# Shaping a minibinder interface against a tautomerase-like protein

The target was a 4-oxalocrotonate tautomerase-like domain-containing protein from Alphaproteobacteria.

Target sequence: MPYIEVLAPPVSPTGKAALAKSVTEGLISAFGVGPETITLFFLPVAPGDYAHAGEMGSAQTSQRILLKVHAYRRSEAQRRAAAVALTQGVCAAYGVPGADVAVYFLDREKDEVAHDSRLASDTKDA

Starting minibinder sequence: SKYDKLSPAKKKRYRAYMKDYMRAMEMLREAMKEGDSPDNMALIRALMNWIMDNMSRMMKLLNS

In silico complex, binder last:
Amino acid sequence: MPYIEVLAPPVSPTGKAALAKSVTEGLISAFGVGPETITLFFLPVAPGDYAHAGEMGSAQTSQRILLKVHAYRRSEAQRRAAAVALTQGVCAAYGVPGADVAVYFLDREKDEVAHDSRLASDTKDA
Amino acid sequence: SKYDKLSPAKKKRYRAYMKDYMRAMEMLREAMKEGDSPDNMALIRALMNWIMDNMSRMMKLLNS
């Protein structure tokens, strides 16, 4: 089920492919899920659409990257492993230090997720 | 040293990679004190990958 939104500056197709692989492998390892359950969306953020500390991105030398990880609740140990793996993947794909990377874990309940018009709470499979 | 010959921008980037490397090494040392649970092994694997990537990125800067 994990759905990942990547809010980051545009990156090359090669960079996107590398991150998609890293995120998939990282979540398989940390969350114990199959690759078929993992979906990644790239949401490019131009400097004019980003601000930090009250300053627009066009006035800054770097841009923070945010990964929003929607998943059913995991343990702190699992999230710790995922945070490291995902941060490493972004650093490698975008050429940025870890200080520029944020990972937010958004815990979803089964009645907050629907696929093919059915709530996950209404099925045996999630 | 090769570091001293880097531009100011490359020195700043090198220091950021070094900071990530040092933090990942510290986290690895702490994780290795714990048992070999699946969750801890996943963390160790991720930290080892991050350490290697930072070493590689620092070496590329020194040779740039």

All structures and effects on binding described here were predicted by computer, and none was measured in a laboratory.

## The binder's second helix

The first trial combined Ala42→Thr + Asp53→Ile in the binder's second helix. Ala42 only grazed the target's Ser29, Ala30 and Ala81, while Asp53 lay against the target's Gln88 and hydrogen-bonded to it. Predicted affinity was far lower than for the starting design, which remained the parent sequence, the best design so far. The variant could not be placed on the target with confidence. Crowding at position 42 or loss of a polar partner for Gln88 could have been responsible.

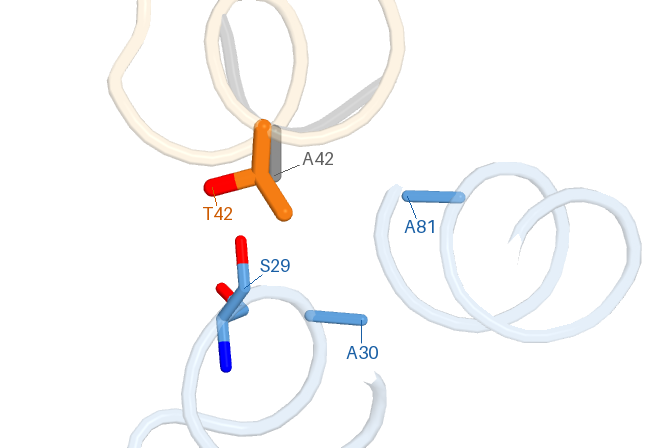
Ala42→Thr overlaid on the parent pose near target Ser29, Ala30 and Ala81, with the old side chain gray, the new one orange and target residues blue. In every panel, a dashed line is a polar contact in that particular model; the text follows the consensus of the predictions, so the two can differ.

Next came Leu43→Tyr + Arg45→Thr. The binder's Leu43 rested on target Arg80, Ala81 and Val84, and its Arg45 hydrogen-bonded to target Ser29. The variant was predicted to bind much more weakly. No reliable complex emerged. Tyrosine may have been too bulky for the leucine's place, or threonine too short to reach Ser29, but the effects could not be separated.

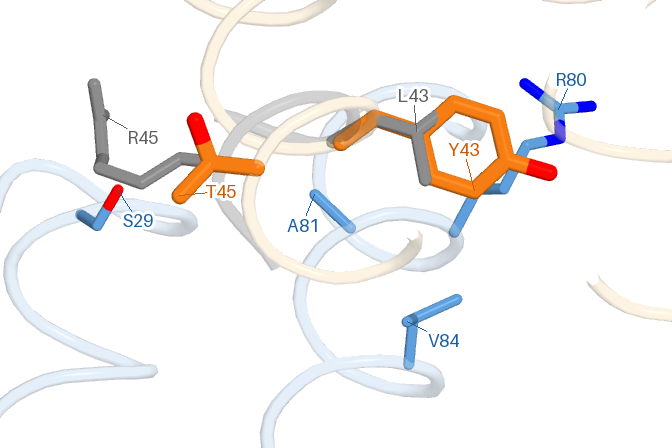
Leu43→Tyr + Arg45→Thr with target Ser29, Arg80, Ala81 and Val84.

Ala42→Arg changed only the binder alanine that skimmed target Ser29, Ala30 and Ala81. The result was a large predicted loss, and the binder's position became uncertain. The likely reason was a lack of room for a long, charged side chain. A residue that makes little contact can still matter by being small.

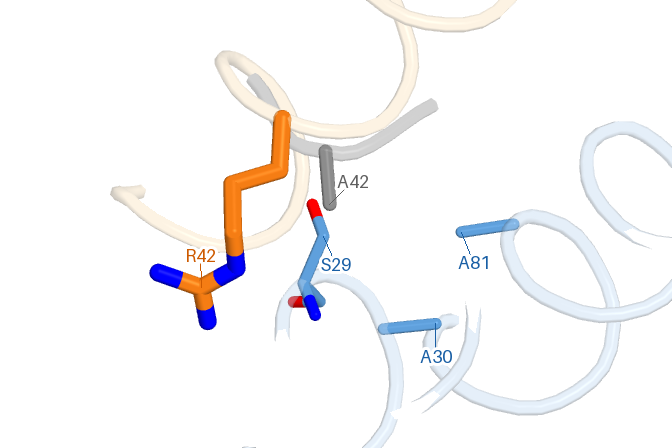
Ala42→Arg overlaid on the parent pose beside target Ser29, Ala30 and Ala81.

Trp50→Phe reduced the size of the binder's aromatic group lying against target Thr87 and Gln88. Predicted affinity was higher, and this variant became the parent sequence. Phe50 kept the contact with Gln88 and exchanged Thr87 for the target's Val84 and Cys91. The smaller ring probably settled more easily against these nonpolar side chains.

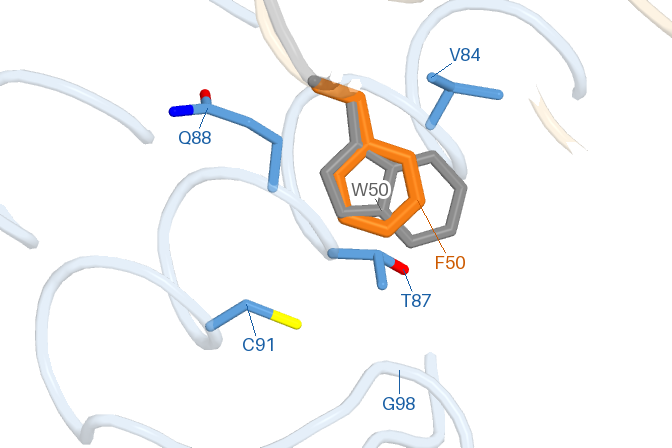
Trp50→Phe among target Val84, Thr87, Gln88, Cys91 and Gly98.

## The target helix and its adjoining loop

Tyr17→Asp + Leu43→Glu put an acidic residue in each of two binder helices. Tyr17, in the first, brushed the target loop at Gly95, Val96 and Pro97, while Leu43 sat on target Arg80, Ala81 and Val84. The pair was predicted to be severely damaging and left no dependable binding pose. Carboxylates are costly to remove from water, so either might have been unfavorable against a largely nonpolar surface.

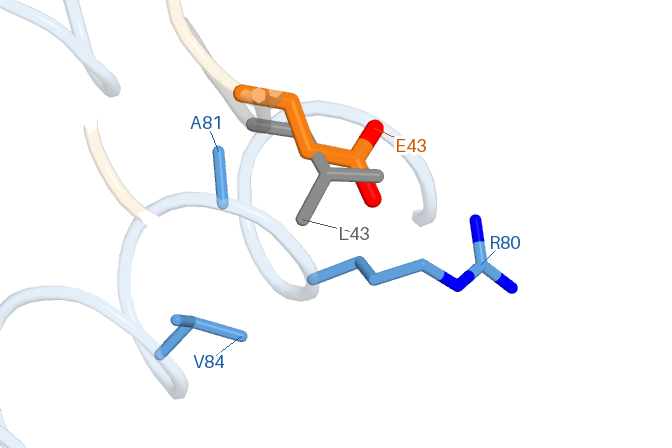
Leu43→Glu overlaid on the parent pose with target Arg80, Ala81 and Val84.

The following trial made Tyr17→Phe + Asp53→Thr. In the parent sequence, Tyr17 had only marginal contact with the target loop, and Asp53 leaned on target Gln88. The variant was predicted to bind more tightly, and both substitutions were carried forward.

Phe17 now packed against target Val96 and Pro97, while Thr53 hydrogen-bonded to Gln88 and touched target Cys91 and Ala92. The binder's Phe50 also reached target Thr87. Its Arg57 moved a backbone hydrogen bond from target Val96 to Ala92 and stopped packing against Cys91. Removing the tyrosine hydroxyl may have let the ring approach the loop, and threonine offered both a hydroxyl and a methyl group to a mixed surface. Neither substitution was tested alone.

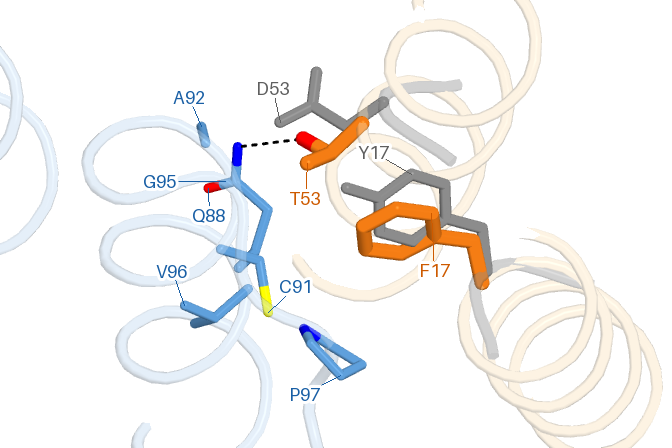
Tyr17→Phe + Asp53→Thr with target Gln88, Cys91, Ala92, Gly95, Val96 and Pro97.

Arg57→Met replaced a second-helix arginine that hydrogen-bonded to the backbone of target Cys91 and Ala92 and lay against Gly95. This brought a predicted gain, and Met57 joined the parent sequence. The methionine gave up those hydrogen bonds and nestled against Ala92 and Gly95. A flexible, nonpolar chain plausibly suited these small target residues, whereas arginine's hydrogen bonds may not have repaid the cost of partly burying its charge.

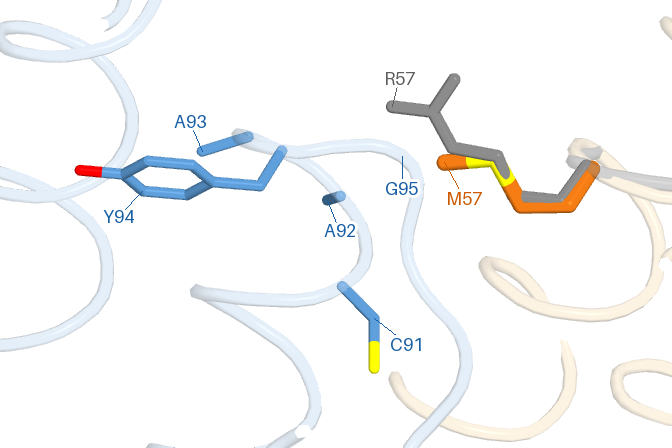
Arg57→Met beside target Cys91, Ala92, Ala93, Tyr94 and Gly95.

Ala46→Val enlarged a second-helix residue seated on target Val84 and Ala85. The variant was expected to be a far weaker binder. Val46 nevertheless kept both contacts and added target Ala81, and the binder's Thr53 gained packing against target Gln88. The contacts alone did not explain the loss, although a branched side chain may have strained the close approach of the helices. Added contact need not mean a better fit.

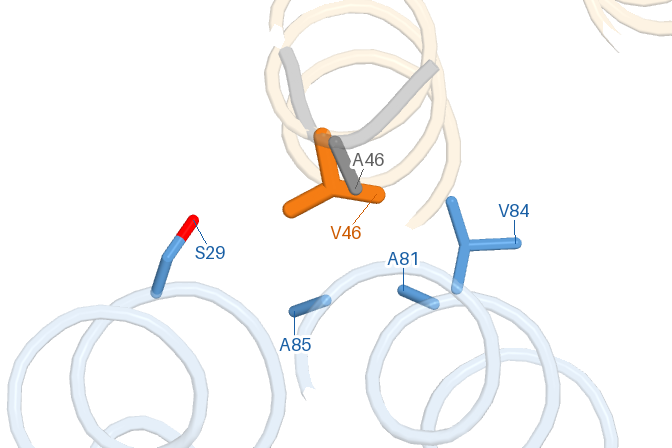
Ala46→Val with target Ser29, Ala81, Val84 and Ala85.

In the binder's first helix, Arg13→Lys altered a residue that hydrogen-bonded to the backbone of target Gly95. Predicted affinity was about the same, so the parent sequence kept arginine. Lys13 made the same bond, and the binder's Met57 shifted from target Ala92 to Cys91. The two long, positively charged side chains appeared interchangeable here.

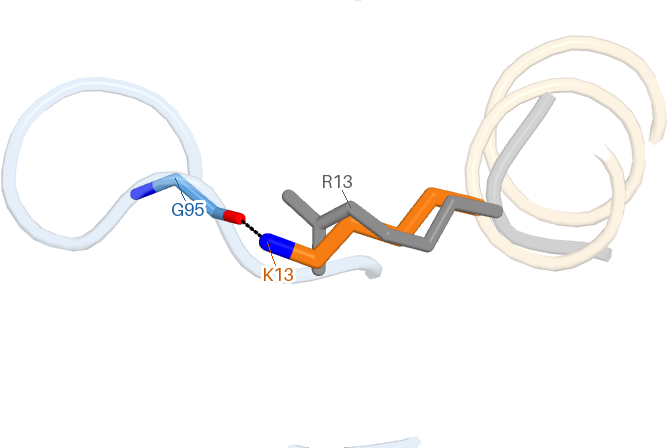
Arg13→Lys next to target Gly95.

## Around the target's Val84

Arg45→Met + Leu47→Phe changed the binder's hydrogen-bond donor to target Ser29 together with a leucine touching target Val84. Predicted affinity was much lower. Met45 had no consistent contact with the target, and Phe47 still reached only Val84. The lost hydrogen bond was a plausible cause, in line with the earlier trial that removed Arg45, but the bulkier ring could also have contributed.

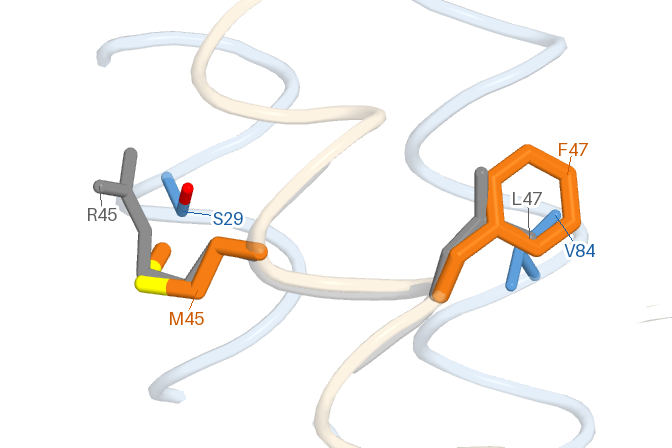
Arg45→Met + Leu47→Phe with target Ser29 and Val84.

Phe50→Tyr added a hydroxyl to the binder ring that now lay across target Val84, Thr87 and Gln88. It was predicted to be tolerated, without a clear gain, and Phe50 stayed. Tyrosine touched the same residues, suggesting that the single six-membered ring provided the fit and that the hydroxyl mattered little.

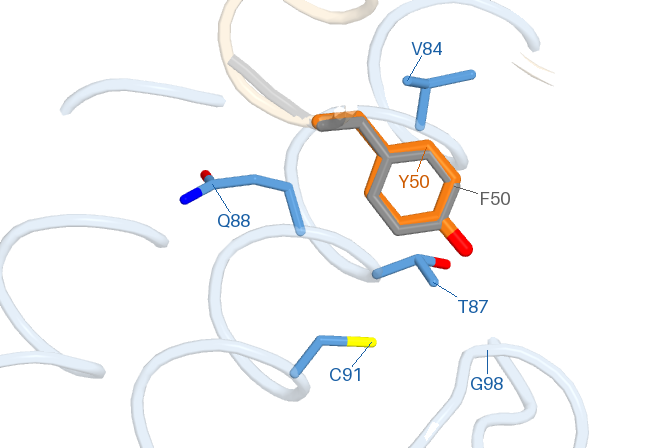
Phe50→Tyr among target Val84, Thr87, Gln88, Cys91 and Gly98.

## Along the target from Arg80 to Gly98

Asp20→Asn neutralized a first-helix residue of the binder that hydrogen-bonded to the backbone of target Gly98. The variant was predicted to bind more weakly and was set aside. Asn20 still bonded to Gly98, so the contacts gave no explanation. One possibility was that the charged carboxylate accepted a stronger hydrogen bond than the amide did.

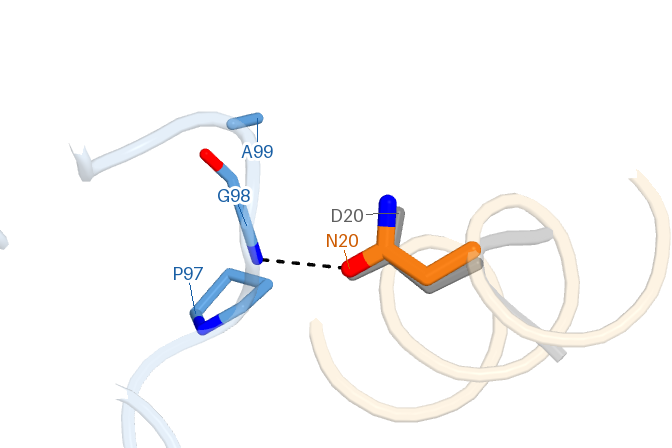
Asp20→Asn near target Pro97, Gly98 and Ala99.

The next trial paired Thr53→Asn + Met57→Arg. The binder's Thr53 hydrogen-bonded to target Gln88 and touched Cys91 and Ala92, while its Met57 covered target Ala92 and Gly95. The outcome was a predicted loss. Both new residues hydrogen-bonded to Gln88, with Asn53 also resting on it and Arg57 on Cys91. Elsewhere, packing disappeared between binder Phe17 and target Val96, binder Asn49 and target Gln88, and binder Phe50 and target Thr87. The added polar bonding apparently did not make up for a looser fit.

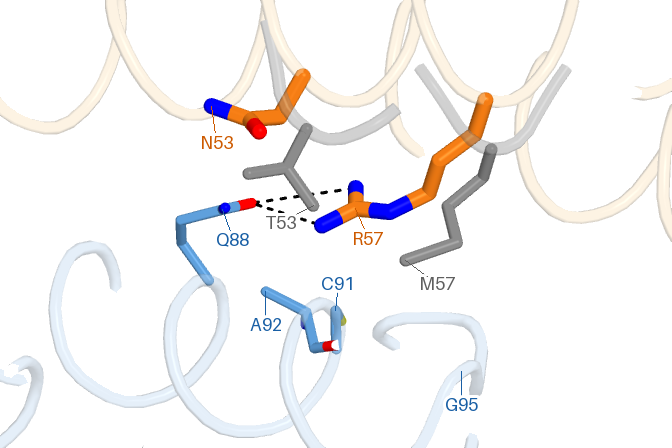
Thr53→Asn + Met57→Arg with target Gln88, Cys91, Ala92 and Gly95.

Asp20→Leu + Leu43→Lys replaced the binder aspartate bonded to target Gly98 and the leucine now resting on target Arg80 and Ala81. The variant was expected to be a much weaker binder, and its placement was unreliable. A leucine side chain could not hydrogen-bond to Gly98, and lysine would have brought a positive charge close to Arg80. Either might have accounted for the result.

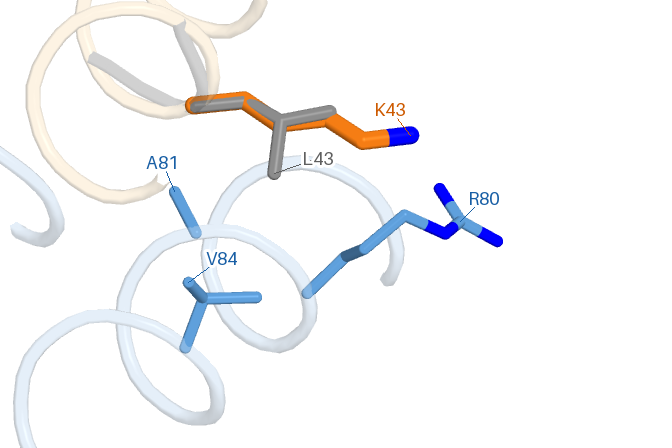
Leu43→Lys overlaid on the parent pose beside target Arg80, Ala81 and Val84.

## The target loop at Gly95

Arg13→Leu put a nonpolar side chain where the binder hydrogen-bonded to the backbone of target Gly95. Predicted affinity was essentially unchanged, and the parent sequence was retained. Leu13 lost the bond and only brushed target Pro97. That bond therefore seemed to contribute little, perhaps because water could replace it.

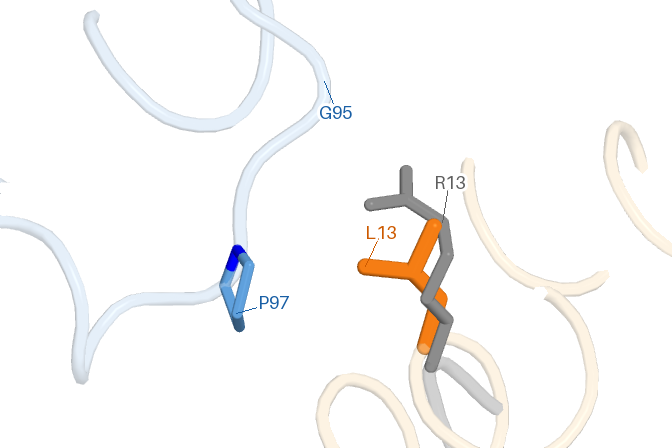
Arg13→Leu with target Gly95 and Pro97.

Arg13→Ser exchanged the same binder arginine, the partner of target Gly95, for a short polar residue. This too was predicted to be tolerated but was not adopted. Ser13 made no lasting contact with the target, and the binder's Met57 moved from target Ala92 to Cys91. Together with lysine and leucine, serine suggested that neither charge nor length mattered much at position 13.

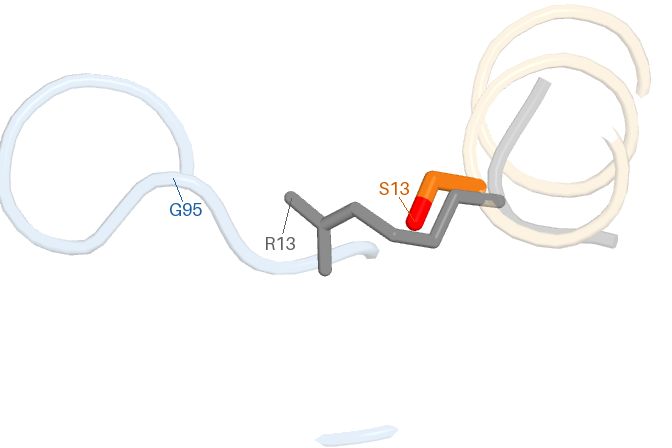
Arg13→Ser near target Gly95.

## The interface as a whole

The best design carried Tyr17→Phe + Trp50→Phe + Asp53→Thr + Arg57→Met. Its interface was modelled with confidence, and its predicted affinity was far higher than that of the starting design.

Final sequence: SKYDKLSPAKKKRYRAFMKDYMRAMEMLREAMKEGDSPDNMALIRALMNFIMTNMSMMMKLLNS

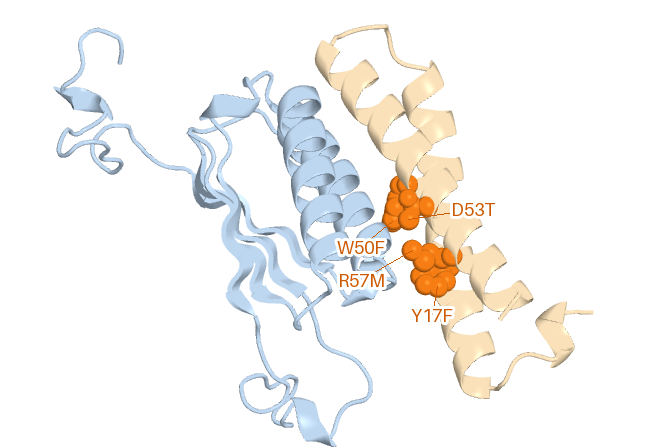
The final complex, with the target pale blue, the binder pale orange and side chains that differ from the start as orange spheres.

The predictions favored a close, largely nonpolar fit of the binder's second helix along the target from Ala77 to Gly95. The clearest preferences, drawn from single substitutions, were for small alanines at binder positions 42 and 46, phenylalanine or tyrosine at 50, and methionine over arginine at 57. In the first helix, aspartate was preferred to asparagine at 20, facing the backbone of target Gly98, while position 13 accepted varied side chains.

Paired substitutions gave less direct support for the binder's Phe17 against the target loop and Thr53 beside target Gln88, and for keeping its aliphatic Leu43 and Leu47 and hydrogen-bonding Arg45. The binder's Ala16, Asp39 and Asn49 also touched the target but were never varied. The predictions argued against added bulk at 42 or 46 and, more tentatively, against charged or aromatic residues at 43 and against trading packing for extra hydrogen bonds at 53 and 57.